Mutating a minibinder against a Cryobacterium TIR domain protein

The target is a CD-NTase-associated protein 12/Pycsar effector protein TIR domain-containing protein from Cryobacterium, and the sequence used may be a single domain of it. The site is a largely hydrophobic helix, together with a second helix and nearby loops that carry several charged residues.

Target sequence: MVLSVATTDRTQAPQFKRPPSGAPAASPATPKTKRYVFVVRGRDQTAYEALAALLTSLDLRIVTWEDAVRGVDGGTPHTLDIVRAGIDIADAVVVLMTPDDLGYVKEEFHNFASDDPREAKPFGQARQNVIFEAGWAMALNEGGVVLVRVGNVRSLSDVDGLNYVNLTGDLSSRRSLVNRLRNSGLELDDSNDAWRTAGSFPTQF

The starting design is a three-helix minibinder of 69 residues: GKEQQEFLNEMEKYFSKELKNPELRAIYEKIRQLFKDHENGKISEEEFEKLFFKLTYEFPKLKKKLEQQ

Here is the predicted structure of the unmutated complex.
């Protein structure tokens, strides 16, 4: 079970929730609030949960696997259809990269034990799939993609030309992420201090 | 390894219609060769990620351009 389905909001966003969003008493042609984020990530569940808590603390809403499945037509959708539907639904995409200690986790440990992708839970993807979806997302909307790194940076090769946020949990790194999320077009809410401490991330050693 | 081969097989299956176009096929073949070179230790993890990201960016761009013709 991924954070996204752990608690209260049944379908649309994870349960790290803020109080209910503003009233939907919209007039015709009311601009949509850009608060939906799809997270492309590997199998580091701890890093994902920390990031999700931080995103939720900013009143952002994470597109769930169930949300993405509902956006796919057809009786037997491919997993790639589901992931791309999630990217299409979202107002921005966050790509979460972690040390490749996830490359040591066998495939049977993630939520794809079911052969039916519609029943799978979004526990994460193999590293090549994460990179694939990141390239695809950037091709479709480069300004709407935020690349995030969590974990021991020394175990990862720097990728020339990619502009990652290195999220270490300190205030400076959190501020960098918030700025990048805002610049991607999201209408986040950082007016209280919850984001300064939401999510437990590795700190320096 | 097995995960890399499964990814390549799924990509070929998923894009079977697109891969009839020789320009899109060429990108797929570059990806296949990149995976082989990485598996055989001919390129570093850093170089693999950079090149693979570039190819996965180029594929949908070219696909969209071809659909507009």
């Amino acid at each position: 079970m991924v954070l996204s389905v752990a608690t209260t909001d049944r379908t649309q966003a994870p349960q790290f929730k803020r109080p209910p969003s503003g009233a939907p008493a919209a007039s015709p042609a009311t601009p949509k609030t850009k608060r939906y984020v799809f997270v492309v990530r590997g199998r580091d569940q701890t890093a994902y949960e920390a990031l999700a808590a931080l995103l939720t603390s900013l009143d952002l809403r994470i597109v769930t696997w169930e949300d993405a499945v509902r956006g796919v037509d057809g009786g037997t959708p491919h997993t790639l259809d589901i992931v791309r539907a999630g990217i299409d639904i979202a107002d921005a995409v966050v790509v979460l990269m972690t040390p490749d200690d996830l490359g040591y986790v066998k495939e049977e440990f993630h939520n794809f034990a079911s052969d039916d992708p519609r029943e799978a839970k979004p526990f994460g993807q193999a590293r090549q799939n994460v990179i694939f979806e990141a390239g695809w997302a950037m091709a479709l909307n480069e300004g709407g993609v935020v690349l995030v790194r969590v974990g021991n940076v020394r175990s990862l090769s720097d990728v020339d030309g990619l502009n990652y946020v290195n999220l270490t949990g300190d205030l400076s790194s959190r501020r960098s992420l918030v700025n990048r999320l805002r610049n991607s077009g999201l209408e986040l809410d950082d007016s209280n201090d919850a984001w300064r401490t939401a999510g437990s991330f590795p700190t320096q050693f | 390894g097995k995960e890399q081969q499964e990814f390549l097989n799924e990509m070929e299956k998923y894009f079977s219609k697109e891969l009839k176009n020789p320009e899109l096929r060429a990108i797929y073949e570059k990806i296949r060769q990149l995976f082989k070179d990485h598996e055989n230790g001919k390129i570093s993890e850093e170089e693999f990620e950079k090149l693979f990201f570039k190819l996965t960016y180029e594929f949908p761009k070219l696909k969209k351009k071809l659909e507009q013709q």

All structures and effects described here come from computation, and none from experiment. Each variant adds one mutation to the working design, the best so far, and is compared with it. Only improvements are carried forward.

Mutating binder Thr56 to Pro, in helix 3, greatly reduces predicted binding. Proline still touches target Phe132, but the binder shifts and its Phe59 loses target Trp136. Proline lacks the backbone NH needed for a helical hydrogen bond, so it probably distorts a helix that forms much of the interface.

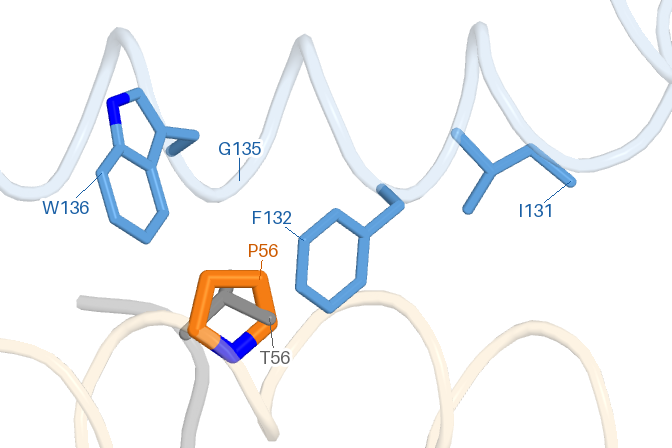
Thr56 to Pro, with the old side chain gray, the new one orange, and target Ile131, Phe132, Gly135 and Trp136 blue. In every panel, a dashed line is a polar contact in that particular model; the text goes by what most predictions agree on, which may be fewer bonds.

Farther along helix 3, Lys61 to His reduces predicted binding. Lysine rests against target Ala139, whereas the shorter histidine hardly reaches it. Binder Glu45 and Glu49 gain salt bridges to target Arg154, but these apparently do not make up for that weaker contact and for binder Phe15 leaving target Phe132.

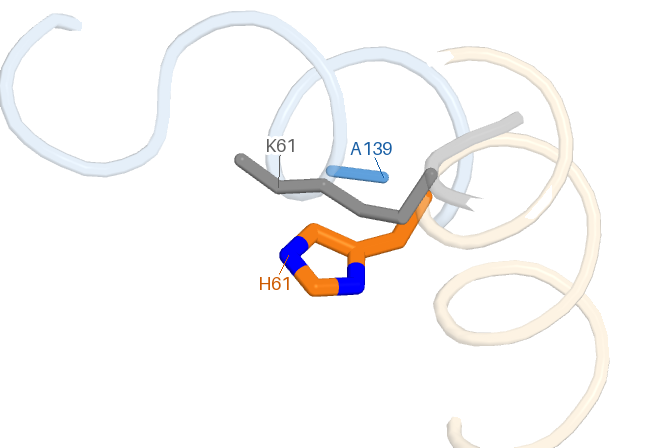
Lys61 to His, beside target Ala139.

With Phe52 to His, also in helix 3, predicted binding is sharply reduced. Phenylalanine lies against target Gln128, Ile131 and Phe132. Histidine gives up Phe132, and the adjacent binder Phe53 loses target Gly135 and Met138. A smaller, more polar ring seems a poor match for this greasy surface.

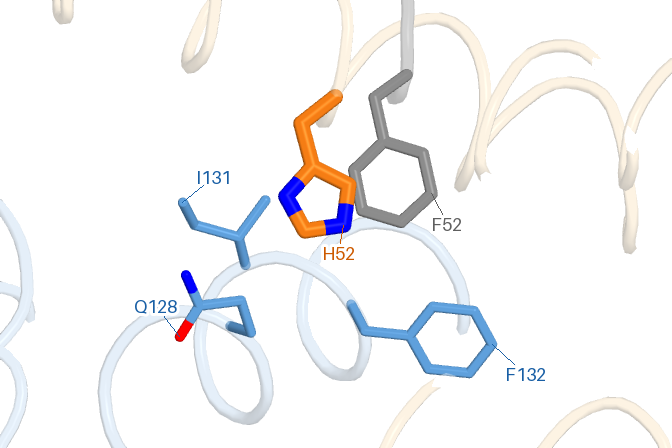
Phe52 to His, with target Gln128, Ile131 and Phe132.

Changing Phe52 to Met reduces predicted binding. Methionine keeps target Ile131 and Phe132 but loses Gln128, and as the binder resettles, its Phe15 comes away from Phe132. The cost is smaller than with histidine, suggesting that hydrophobic character supplies part of what the phenyl ring offers.

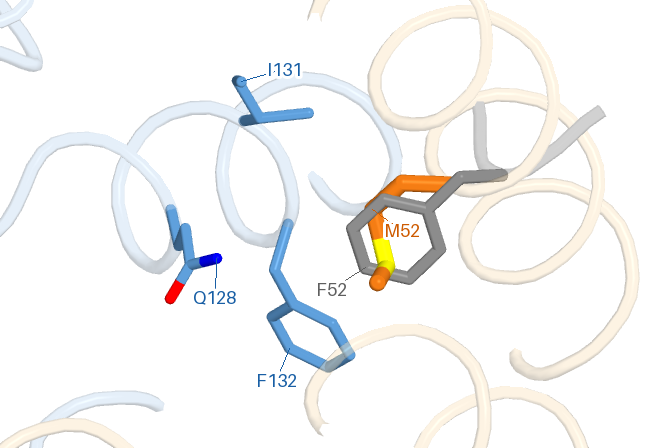
Phe52 to Met, with target Gln128, Ile131 and Phe132.

In helix 2, Leu34 to Val improves predicted binding. Neither residue makes a lasting contact with the target, but binder Phe53 now reaches target Leu156. The smaller side chain may adjust how the binder's helices fit together. This variant becomes the working design.

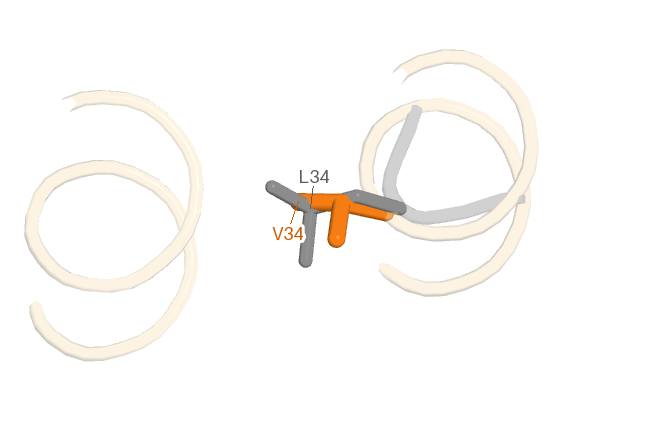
Leu34 to Val, with the old binder laid onto the new pose and no target residue near enough to draw.

In helix 1, Tyr14 to Phe reduces predicted binding. Either ring sits against target His78, Leu80 and Asp81, but removing the hydroxyl removes a hydrogen bond to Asp81, the likely cause. Binder Glu46 also ends up near target Asp158, another negative charge.

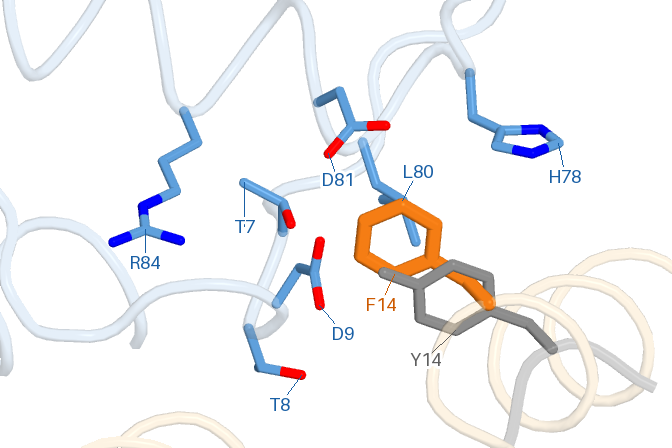
Tyr14 to Phe, among target residues including His78, Leu80, Asp81 and Arg84.

When Thr56 is mutated to Glu, predicted binding is greatly reduced. The side chain moves from target Phe132 to Ile131 and Gly135, and the binder is displaced, its Met11 losing Phe132 and its Tyr14 losing packing against target His78 and Asp81. This closely fitted, nonpolar spot probably accommodates a long charged side chain poorly.

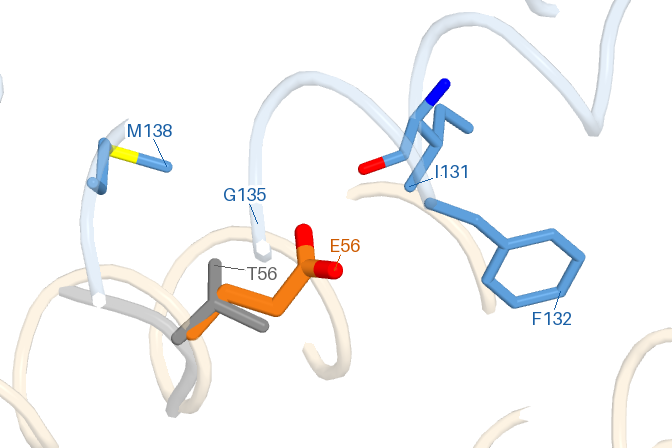
Thr56 to Glu near target Ile131, Phe132, Gly135 and Met138, with the old binder laid onto the new pose.

The mutation Phe52 to Gln strongly reduces predicted binding. Glutamine trades the ring's contacts with target Gln128, Ile131 and Phe132 for a hydrogen bond to Asn129. The binder moves, and its Phe15 and Phe59 part from target Phe132 and Trp136, respectively. As with histidine, a polar group appears unable to replace hydrophobic packing here.

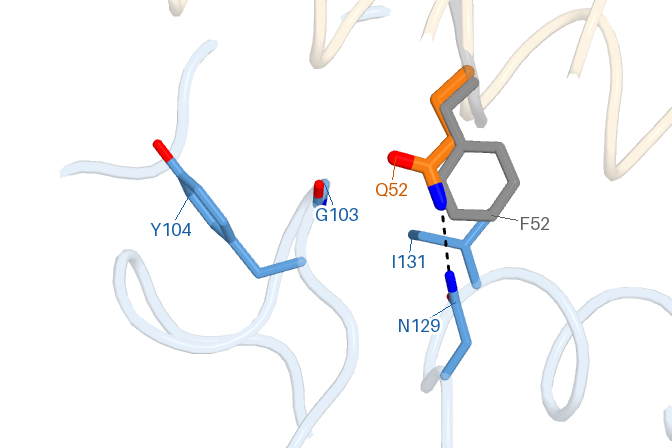
Phe52 to Gln near target Gly103, Tyr104, Asn129 and Ile131, with the old binder laid onto the new pose.

Early in helix 3, Glu45 to Tyr reduces predicted binding. Glutamate has no consistent partner on the target, and tyrosine only grazes target Arg127, while binder Glu49 stops packing against that arginine. The ring seems to disturb a neighbour without adding much itself.

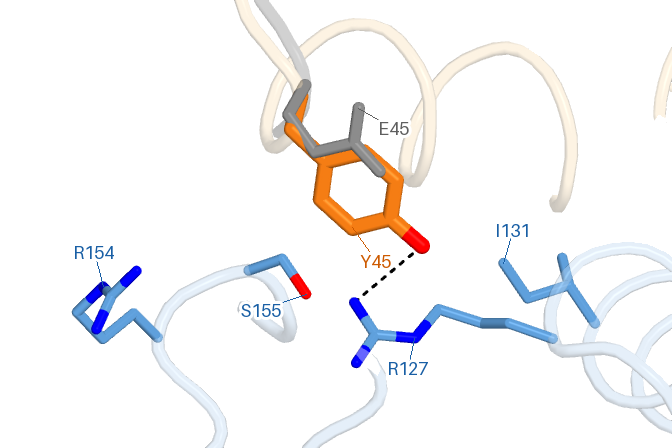
Glu45 to Tyr, with target Arg127, Ile131, Arg154 and Ser155.

For Phe35 to Ser, in helix 2, predicted binding is reduced. The phenyl ring leans on target Gln128, which the small serine scarcely reaches, and binder Glu49 again loses its packing with target Arg127. Binder Gln4 picks up Gln128, apparently without replacing the ring's contribution.

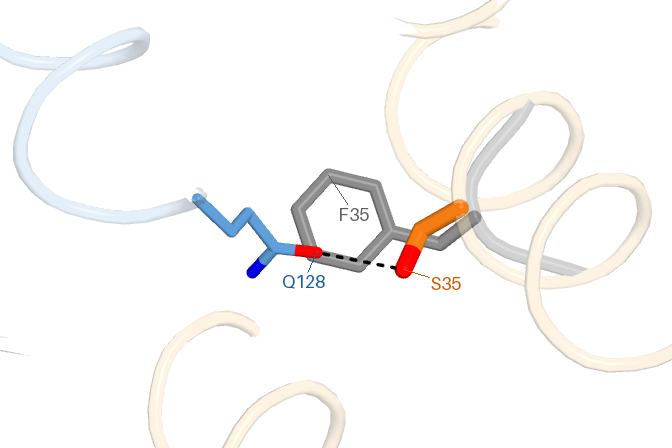
Phe35 to Ser beside target Gln128, with the old binder laid onto the new pose.

Shortening Glu49 to Asp, in helix 3, leaves predicted binding essentially unchanged. Aspartate keeps the salt bridge to target Arg127 and the contact with Ile131, and adds a bridge to Arg154. Either acid seems to suit this positively charged edge, and the working design retains glutamate.

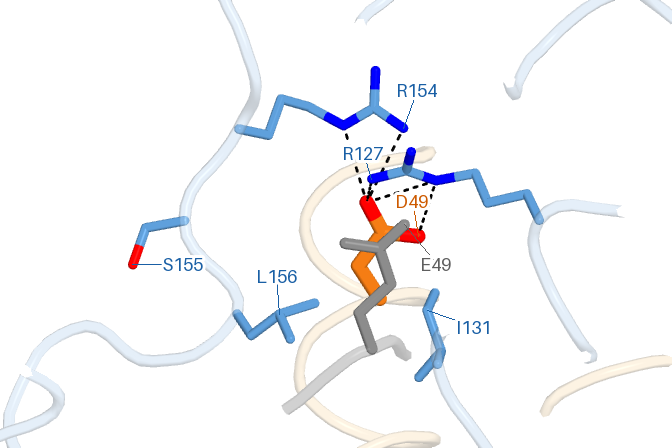
Glu49 to Asp, with target Arg127, Ile131, Arg154, Ser155 and Leu156.

Mutating Phe35 to Leu greatly reduces predicted binding. Like serine, leucine only brushes target Gln128, and binder Glu49 loses its packing with target Arg127. Hydrophobicity alone appears insufficient here, though the contacts do not explain why leucine fares worse than serine.

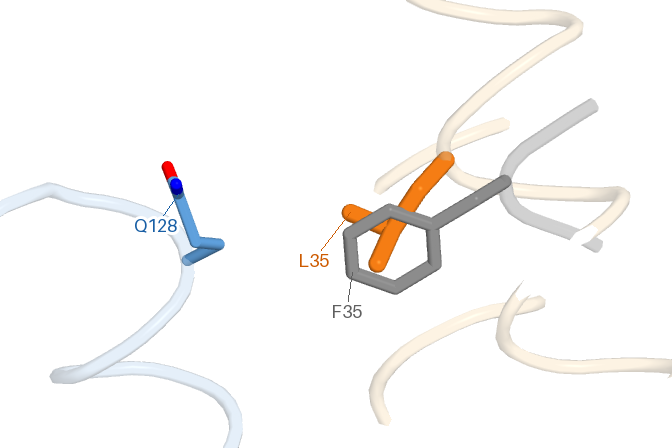
Phe35 to Leu, beside target Gln128.

With Glu18 to Leu, in helix 1, predicted binding is greatly improved. Neither side chain touches the target consistently, yet the binder settles into a different position. Its Glu3 and Gln4 now meet target Phe132, and its Glu6 hydrogen-bonds to target His78. In exchange, binder Met11 leaves Phe132, and binder Tyr14 leaves target His78 and Leu80. Leucine favors helices and may alter the binder's internal packing, so the gain is probably indirect. This variant, carrying Leu18 and Val34, becomes the working design.

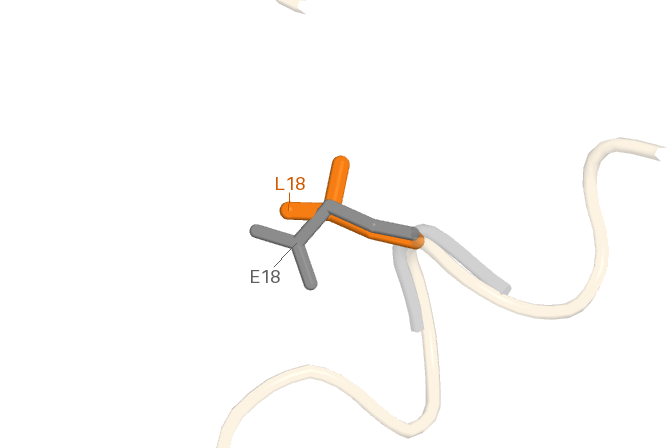
Glu18 to Leu, with the old binder laid onto the new pose and no target residue near enough to draw.

Late in helix 3, Lys63 to Gln sharply reduces predicted binding. Lysine has no stable target contact, and glutamine merely skims target Trp136. However, the binder slips back toward its earlier arrangement, losing the contacts its Glu3, Gln4 and Glu6 have just gained. Lysine may help maintain the new position, though the contacts do not show how.

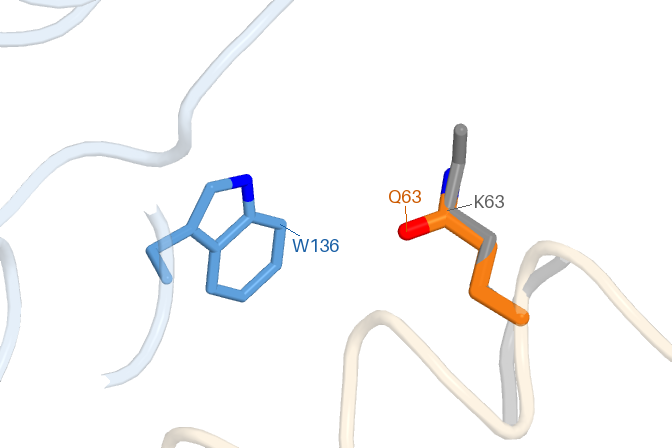
Lys63 to Gln beside target Trp136, with the old binder laid onto the new pose.

After mutation of Gln4 to Arg, in helix 1, predicted binding is about the same. Both side chains lie against target Phe132, perhaps through the carbon stems they have in common. Elsewhere, binder Lys50 gains target Ser157, while binder Glu46 and Phe53 lose target Arg154 and Leu156, respectively. Glutamine stays.

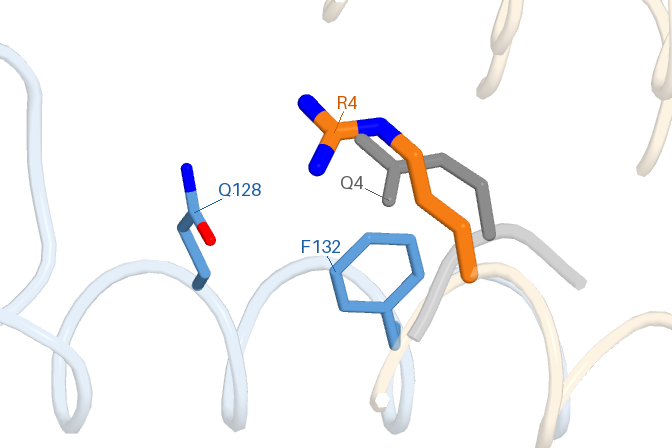
Gln4 to Arg, with target Gln128 and Phe132.

In helix 3, Phe53 to Asp greatly reduces predicted binding. Phenylalanine fills a hydrophobic pocket formed by target Met97, Ile131, Ala134, Gly135, Met138, Leu156 and Leu162. With aspartate, the binder cannot be placed reliably on the target, so there are no new contacts to interpret. A short, charged side chain would presumably leave the pocket unfilled and be costly to bury.

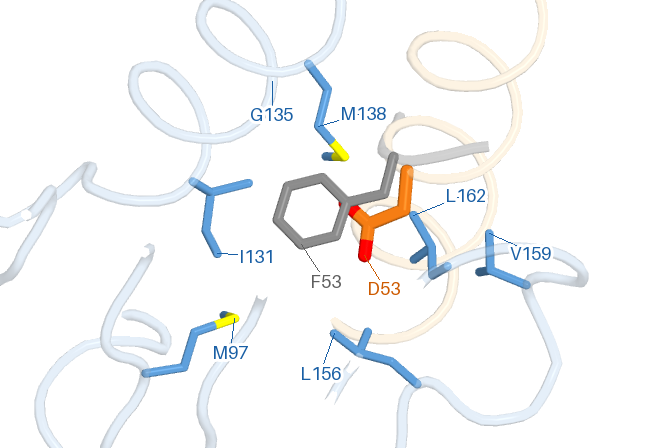
Phe53 to Asp, laid onto the earlier design's pose, among target Met97, Ile131, Gly135, Met138, Leu156, Val159 and Leu162.

The best design overall combines Leu34 to Val with Glu18 to Leu. Its predicted binding is greatly improved over the start, and its interface is modelled with confidence.

Final sequence: GKEQQEFLNEMEKYFSKLLKNPELRAIYEKIRQVFKDHENGKISEEEFEKLFFKLTYEFPKLKKKLEQQ

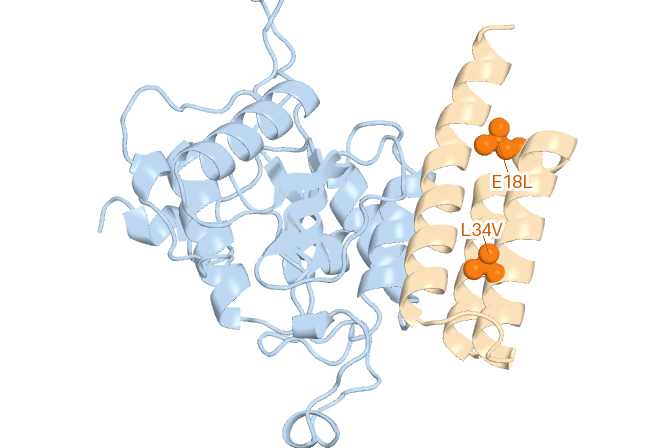
The final complex, with the target pale blue, the binder pale orange, and the side chains that differ from the start as orange spheres.

Against this target, the predictions favor large hydrophobic rings on the helix running from Ile131 to Leu140. Binder Phe53 occupies the pocket beside target Met138, binder Phe52 covers target Ile131 and Phe132, and binder position 35 does better with phenylalanine than with serine or leucine. Binder Phe7 and Phe15 meet target Trp136 in the final model, though neither is tested by mutation.

Around that core, the predictions favor a binder with tyrosine at 14 to hydrogen-bond to target Asp81, an acid at 49 facing the target's arginines, a compact, uncharged threonine at 56, and lysines at 61 and 63. They disfavor polar or charged replacements for the core rings, proline or glutamate at 56, and tyrosine at 45. Both predicted gains come from aliphatic side chains without lasting target contacts, Leu18 and Val34, so positions that may control how the binder's helices sit deserve attention alongside those that touch the target.